A binder for this site on bacterial archease has to solve a problem of mixed chemistry. Exposed tyrosines offer broad rings to cover, but around them lie carboxylates, lysines and loop backbone, polar groups that give up water at a cost unless they find suitable partners. Here a helical minibinder of 91 residues meets that surface, chiefly through its third and fourth helices.

The target sequence is: MCGVGIRVHSWIAFVNKNSRKFVVVEHTADIGLTAYGKTLNELFENSAYGMFSQITDIEKVKPKDKVEVQVEGYDKESLLVNWLNELIYFLTTKKMLFSQFKIKKIRDNSLSAEIRGQKIDCKKHLCHLEIKAATYHNLKISKTKEGYQTTIIFDV

The starting binder is: MSFYELLKKSDNPNAQIAAALYAEYKKSGGDEEAVFEIVEENYLDNKKAIQNAAVAEYKKYQHLISREDSRLADRFFAALAQVPHYAKEKQ

This is the structural model for those sequences.
């Protein structure tokens, strides 16, 4: 018998050969994801991948152009929010979509990363969702036996 | 309680600065450039400390803040994080 409480639906589960990257969740009128990673780097990478998978058909985004980013935060959660909002900045202001995310290092609530994507091509790329910001709504990065996980709610 | 009032009550001087910035952001209807100009002219050297203080207060007390104010606060945090891009573009 399943529980009667509030259910979080996951319409898309993305699984790589080694671990689950993210699961889409709904929360009120907003959209989010639960991201997983064996390391903190992977958690950040999979969070970015999951976010862009909700924005567009990420398989159609070619990783041709490289962008280097540096992001700072107060703690792990604010670092994650600032990381995701940096990517939203490039989408909204530089009109770029990304499909590869490589965290080079996370140290002292700071990160450096290499991201790869391309300028939006209106004939190839269909953006299904506008994300205005990643939010702090009940945001907590948890350690489990299998690694890290977090649920991120987006302002859409 | 409003996020502005929360920030104003903080003992942290950087949260007090964040309160003023948030008030301008809200008054402008969420205009990021209003925040960018003030921070670039007056607070560029301590922008990180201002953002950190505001986020710390928000995370500690977010359940006391209305949903409408929470949405605006999250957009405000995104705007603060983007100040380095704004400053770089004006070079």

All structures and binding effects described here are predicted by computation, and none is an experimental finding. Each mutant is made from, and compared with, the best design so far, called the parent sequence. Substitutions are always in the binder.

The first mutant has aspartate in place of Ala81, a helix 4 residue that only grazes the target's Asn82. Predicted affinity falls. The new carboxylate lies near the target's Glu86, and repulsion between the two is the likely cause. Alanine stays.

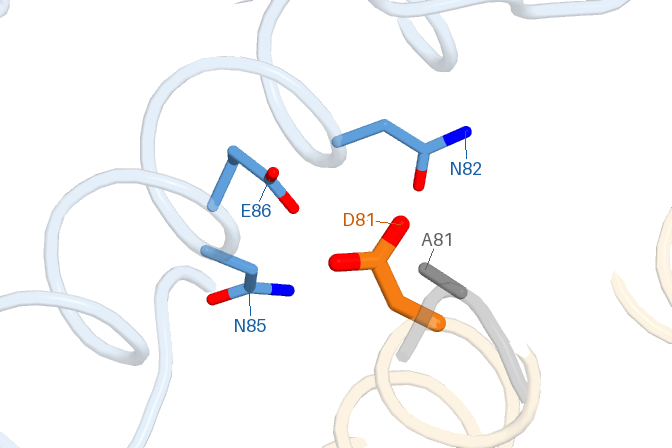
Aspartate in place of Ala81 beside the target's Asn82, Asn85 and Glu86, with the old side chain gray, the new one orange and target residues blue. Each close-up shows one of several predicted models, with close polar atoms joined by dashes; a bond that most other predictions lack is treated as absent in the text.

Next comes glutamate in place of Arg71, which forms salt bridges from helix 4 to the target's Asp30 and Asp155. This is expected to reduce affinity sharply, and arginine is kept. The model can no longer place the binder reliably, probably because a negative charge now faces the acids that the positive one held together.

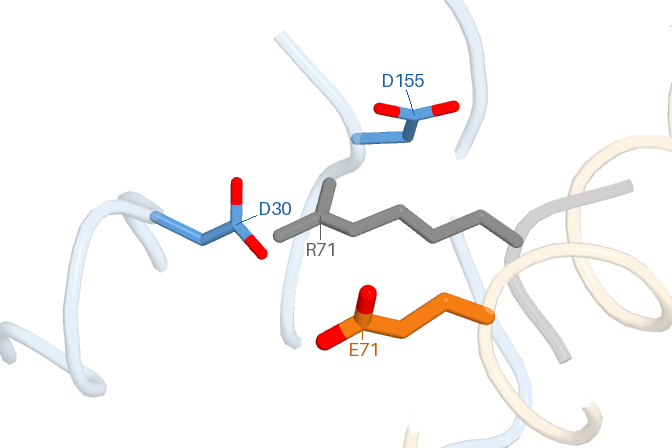
Glutamate in place of Arg71, with the target's Asp30 and Asp155.

Leucine in place of Lys48 is paired with threonine in place of Ala78. The lysine, in helix 3, makes a salt bridge with the target's Glu72, while the alanine, in helix 4, rests on the target's Asn85. The pair is predicted to be very harmful and is dropped. No dependable complex emerges. The loss of an ion pair could be responsible, as could the branched threonine, which fits helices poorly.

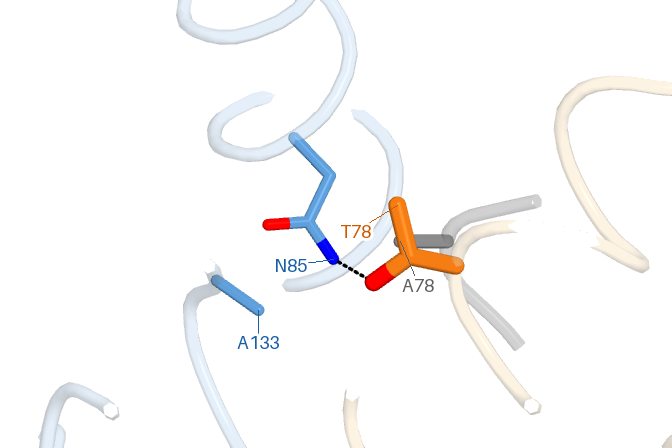
Threonine in place of Ala78, with the target's Asn85 and Ala133.

Another mutant combines leucine in place of Arg71 with serine in place of Arg75. Both arginines pair with the target's Asp155; the first also reaches Asp30, and the second lies against the target's Lys132 despite their like charges. By the score this mutant is far inferior, so the parent stands. Its binding mode is uncertain, plausibly because neither replacement can compensate the aspartates.

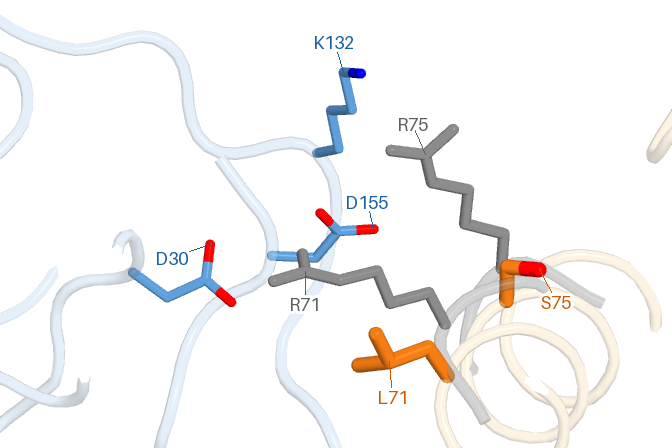
Leucine in place of Arg71 and serine in place of Arg75, with the target's Asp30, Lys132 and Asp155.

Now consider asparagine in place of Asp74. This helix 4 aspartate sits against the target's Thr135 and hydrogen-bonds to the backbone of Tyr136. Predicted affinity rises greatly, and the mutant becomes the parent sequence. Asparagine makes the same contacts, so a reasonable inference is that a neutral amide keeps the hydrogen bond while costing less to remove from water. Nearby, the binder's Gln62 trades its bond to the target's Tyr136 backbone for one to His137, and the binder's Lys59 loses its bridge to the target's Glu77.

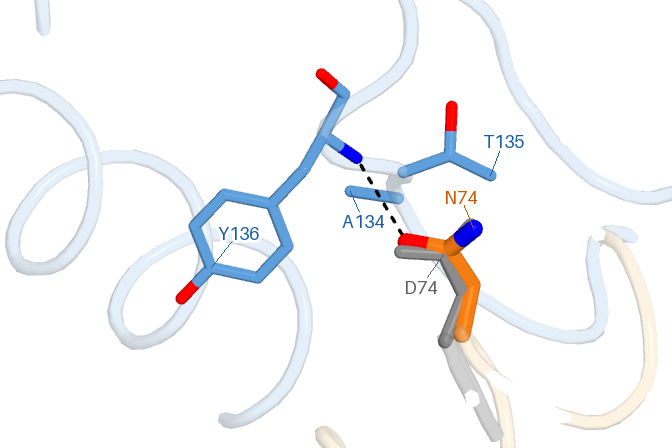
Asparagine in place of Asp74, with the target's Ala134, Thr135 and Tyr136.

The following mutant carries aspartate in place of Tyr58, aspartate in place of Asn74, leucine in place of Arg75 and alanine in place of Gln82. The old residues contact, respectively, the target's Tyr136, its Thr135 and Tyr136, its Lys132 and Asp155, and its Tyr89. The set is predicted to destabilize the complex severely and is discarded. No convincing arrangement is found. Undoing the asparagine presumably contributes, but the effects cannot be separated.

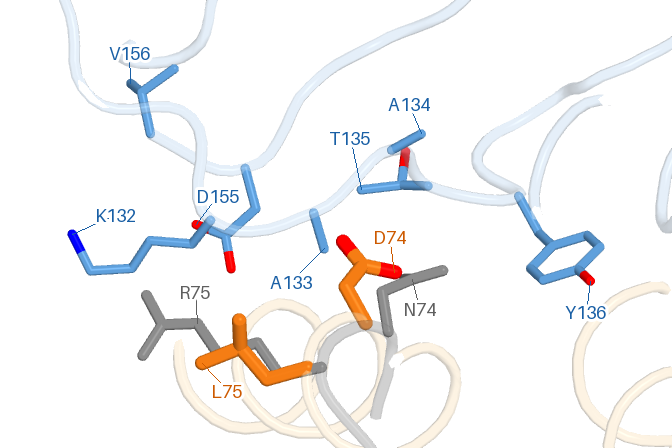
Aspartate in place of Asn74 and leucine in place of Arg75, laid onto the earlier design's pose, with the target's Lys132, Thr135, Tyr136 and Asp155.

Serine in place of Asn74 puts a smaller polar group against the target's Thr135 and Tyr136 backbone. The substitution is expected to reduce affinity greatly, and asparagine remains. Serine still touches Thr135 but makes no hydrogen bond to Tyr136. Neutrality alone is apparently insufficient: the side chain must also reach the backbone.

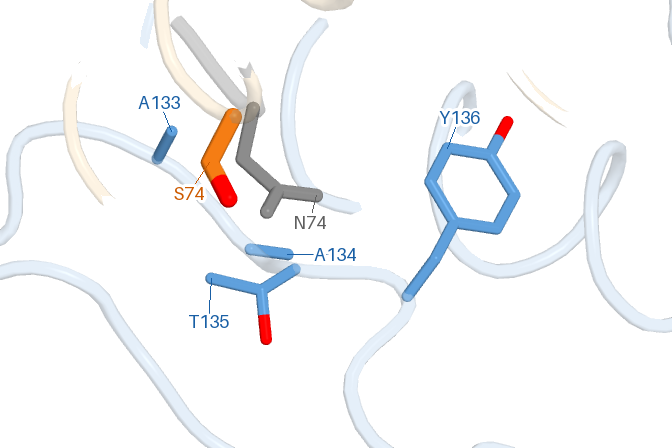
Serine in place of Asn74, with the target's Ala133, Ala134, Thr135 and Tyr136.

Isoleucine is then tried in place of both Ala56 and Ala81. In this parent, the first alanine has no consistent partner and the second just brushes the target's Asn82. The combination is predicted to be helpful and is carried forward. Ile56 lies on the target's Tyr74 and Ile81 fits against its Asn82, while the binder's Gln62 loses its bond to the target's His137. The larger nonpolar groups probably fill space that alanine leaves empty, though neither can be credited alone.

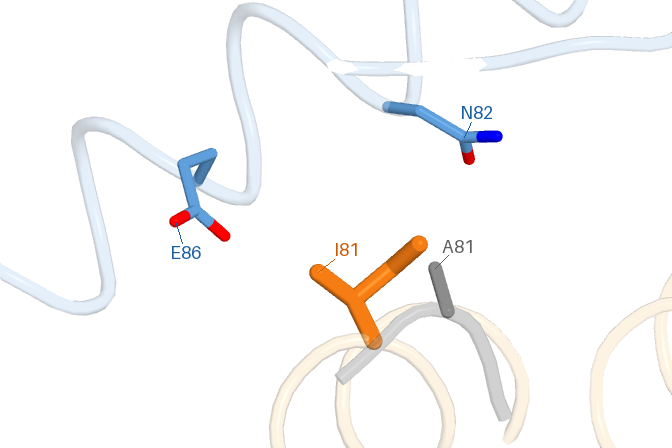
Isoleucine in place of Ala81, with the target's Asn82 and Glu86.

One mutant brings together isoleucine in place of Asn52, asparagine in place of Arg71, threonine in place of Asn74 and lysine in place of Arg75. Asn52 touches the target's Tyr74, the arginines pair with its Asp30 and Asp155, and Asn74 holds its Tyr136 backbone. Predicted affinity falls steeply, leaving the parent unchanged. The binder's position becomes unreliable. Retaining a positive charge at 75 evidently does not make up for the combined disturbance.

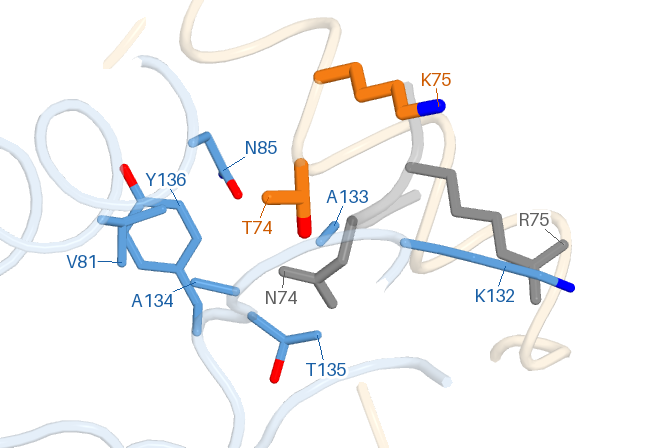
Threonine in place of Asn74 and lysine in place of Arg75, with target residues including Lys132, Thr135 and Tyr136.

Lysine in place of Glu41 reverses a helix 3 charge that has no lasting contact with the target. The mutant is superior by the score and becomes the parent. Lysine finds no partner either, so contacts do not explain the gain. Longer-range attraction to the acidic site is one possibility.

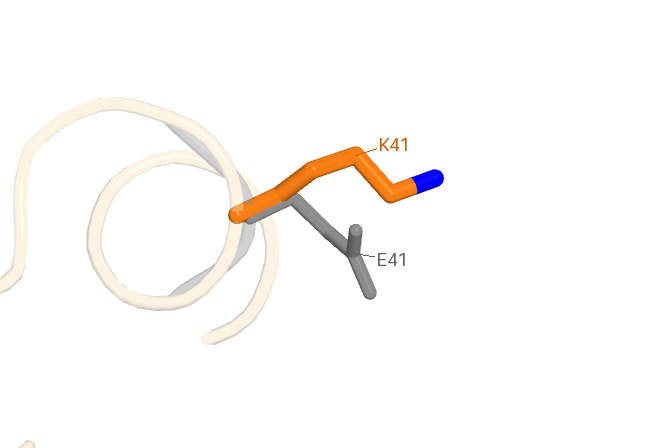
Lysine in place of Glu41, with no target residue close enough to be drawn.

Glutamate in place of Gln62 alters a helix 3 residue that hydrogen-bonds to the backbone of the target's Tyr136 and Asn138. This is predicted to be harmless but brings no clear benefit, so glutamine stays. Glutamate keeps the Asn138 bond and exchanges Tyr136 for a hydrogen bond and close contact with His137, seemingly an even trade.

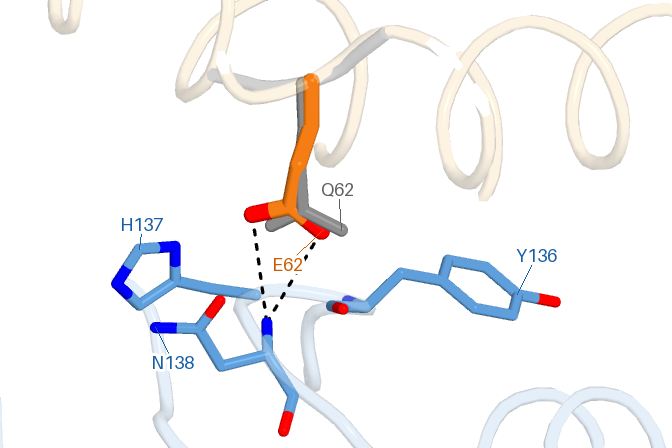
Glutamate in place of Gln62, with the target's Tyr136, His137 and Asn138.

Tryptophan in place of Phe77 enlarges a helix 4 ring that lies against the target's Tyr136. It is predicted to destabilize the complex markedly and is not adopted. Tryptophan still meets Tyr136, but the binder's Gln62 loses its bond to that residue's backbone, and its Lys48 fits less closely against the target's Glu72. The extra bulk may shift the helices out of position.

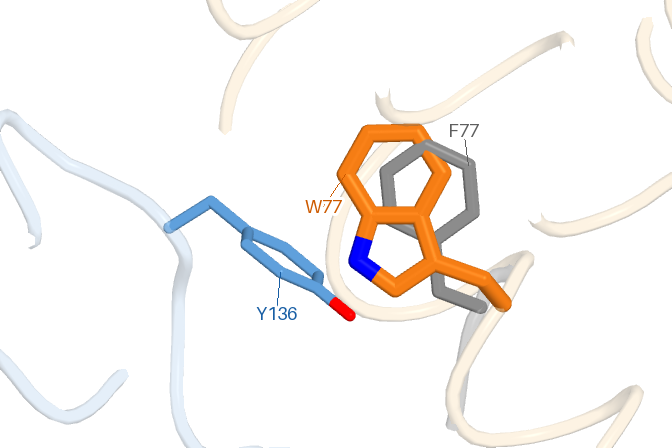
Tryptophan in place of Phe77, with the target's Tyr136.

Isoleucine in place of Val55 comes with tyrosine in place of Arg75. The helix 3 valine touches the target's Tyr74 and Tyr136, and the arginine lies along its Lys132 and bridges to Asp155. This mutant is much inferior by the score and is set aside. Isoleucine retains the valine's contacts, while tyrosine touches the target's Lys132, Ala133 and Asp155 without an ion pair. That missing charge is a likely cause, although crowding at 55 is not excluded, and the binder's Lys48 and Gln62 also lose contacts.

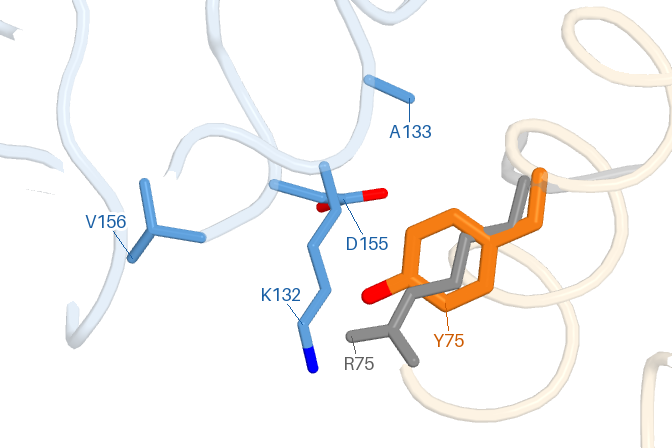
Tyrosine in place of Arg75, with the target's Lys132, Ala133, Asp155 and Val156.

The next pairing is glutamine in place of Lys59 and tyrosine in place of Phe77. Both old residues touch the target's Tyr136, and the helix 3 lysine also bridges to its Asp75. A large fall in affinity is predicted, so neither is kept. Both replacements still touch Tyr136, and glutamine hydrogen-bonds to the target's Tyr74, but the salt bridge is gone. Either the lost charge or an awkwardly placed hydroxyl at 77 could explain the result.

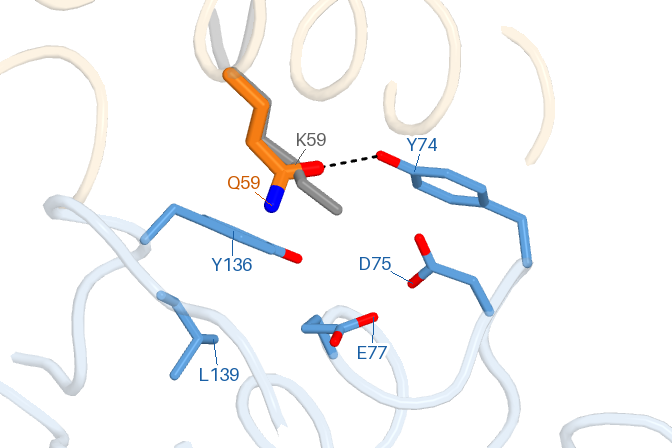
Glutamine in place of Lys59, with the target's Tyr74, Asp75, Glu77, Tyr136 and Leu139.

Lysine in place of Tyr58 is tested with alanine in place of Arg67. The helix 3 tyrosine lies against the target's Tyr136, and the helix 4 arginine pairs with its Asp30. Together they are predicted to be highly harmful, and the parent is retained. The model settles on no trustworthy complex, perhaps because an aromatic contact and an ion pair are removed at once.

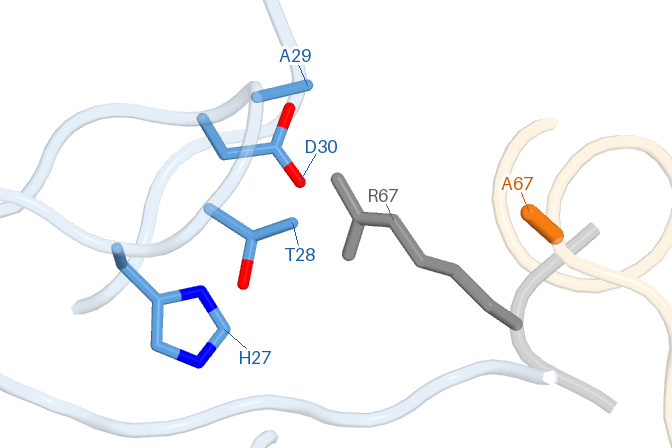
Alanine in place of Arg67, with the target's His27, Thr28, Ala29 and Asp30.

Arginine in place of Asn52 lengthens a helix 3 side chain resting on the target's Tyr74. This is expected to reduce affinity, and asparagine stays. Arginine maintains that contact, and the binder's Gln51 and Gln62 find new hydrogen bonds. However, the binder's Ile56, Lys59 and Gln62 let go of the target's Tyr74, Asp75 and Tyr136, respectively. The long side chain seems to displace its neighbors.

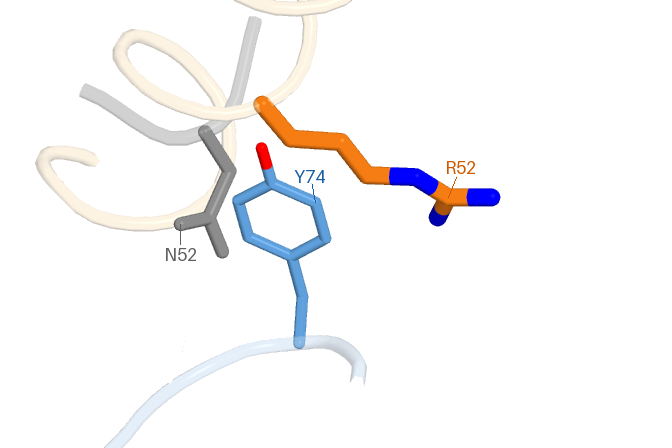
Arginine in place of Asn52, with the target's Tyr74.

A further mutant has valine in place of Ala34, arginine in place of Lys59, lysine in place of Ala78 and tryptophan in place of Gln82. Ala34 has no regular target contact. Lys59 engages the target's Asp75 and Tyr136, Ala78 its Asn85, and Gln82 its Tyr89. The set is expected to enhance affinity and becomes the parent sequence. Arg59 keeps the lysine's partners and adds a bridge to the target's Glu77 and a hydrogen bond to its Tyr74. Lys78 extends over the target's Asn85 and Ala133 to bond with the Lys132 backbone. Trp82 covers the target's Ile88 and Tyr89 and bonds to the Asn85 backbone, while Val34 makes no steady contact. Longer side chains that both cover surface and donate hydrogen bonds probably account for the gain, though their individual shares are unknown.

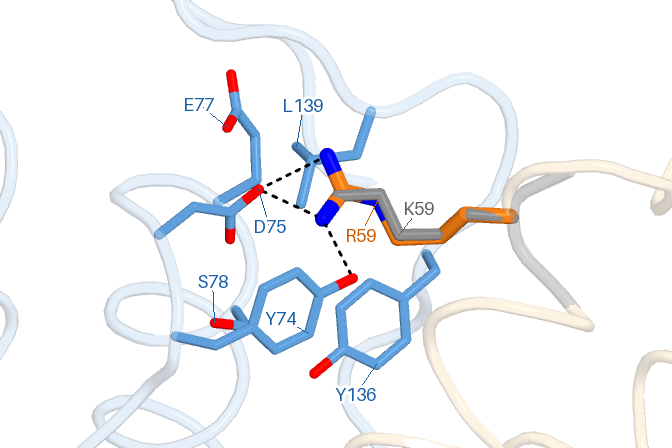
Arginine in place of Lys59, with target residues including Tyr74, Asp75, Glu77 and Tyr136.

Glutamine in place of Ile56, glutamate in place of Lys78, leucine in place of Ile81 and tyrosine in place of Glu89 are then combined. The old residues meet, respectively, the target's Tyr74, its Asn85, Ala133 and Lys132 backbone, its Asn82, and its Lys94. Predicted affinity falls, and the substitutions are left behind. Gln56 gains a hydrogen bond to the target's Tyr74, and Leu81 also reaches its Asn85 and Glu86. But Glu78 cannot donate the backbone hydrogen bond, Tyr89 of the binder gives up the salt bridge, and the binder's Val55, Arg59 and Gln62 lose contacts. These losses apparently outweigh the additions.

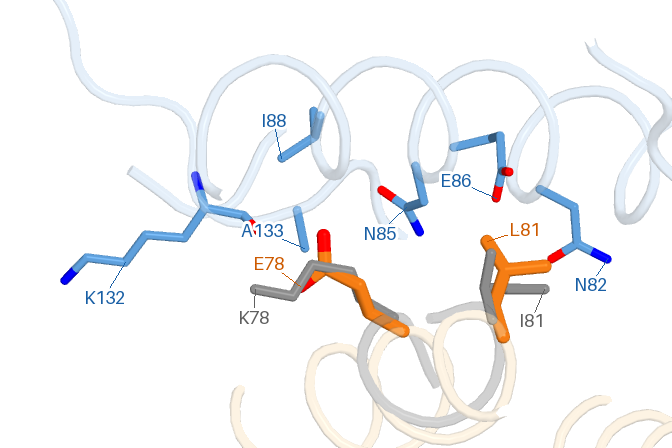
Glutamate in place of Lys78 and leucine in place of Ile81, with target residues including Asn82, Asn85, Glu86, Lys132 and Ala133.

The best design overall therefore carries Val34, Lys41, Ile56, Arg59, Asn74, Lys78, Ile81 and Trp82. It is far superior to the start by the score, and its interface is predicted with confidence.

Its sequence is: MSFYELLKKSDNPNAQIAAALYAEYKKSGGDEEVVFEIVEKNYLDNKKAIQNAAVIEYRKYQHLISREDSRLANRFFKALIWVPHYAKEKQ

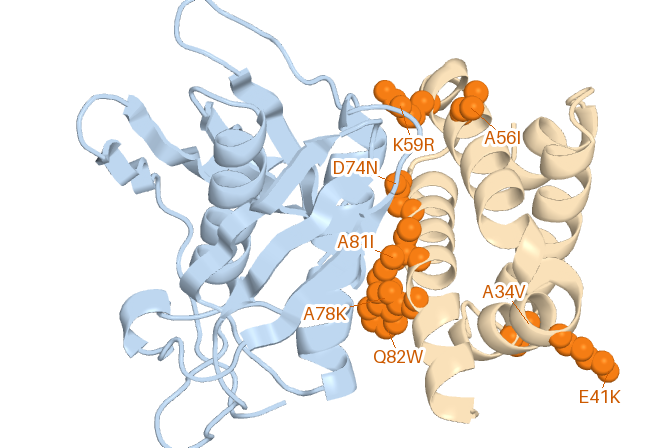
The final complex, with the target pale blue, the binder pale orange and the side chains that differ from the start shown as orange spheres.

For this target, the predictions favor a close fit around its Tyr136 and Tyr74, supplied by the binder's Val55, Ile56, Tyr58 and Phe77. The clearest single preference is for asparagine at binder position 74, neutral and long enough to reach the Tyr136 backbone. Around this center, they favor positive side chains facing the target's acids: arginines at 67, 71 and 75 for Asp30 and Asp155, arginine at 59 for Asp75 and Glu77, and lysine at 48 for Glu72. Further along helix 4, the favored combination is a long hydrogen-bond donor at 78, a nonpolar residue at 81 and a broad ring at 82, with Glu89 facing the target's Lys94. Many of these preferences rest on grouped substitutions and are correspondingly less certain.

Binder position 62 accepts either glutamine or glutamate. The predictions argue against acids at 71, 74 and 81, serine at 74, extra bulk at 52 and 77, and combinations that give up salt bridges for uncharged contacts.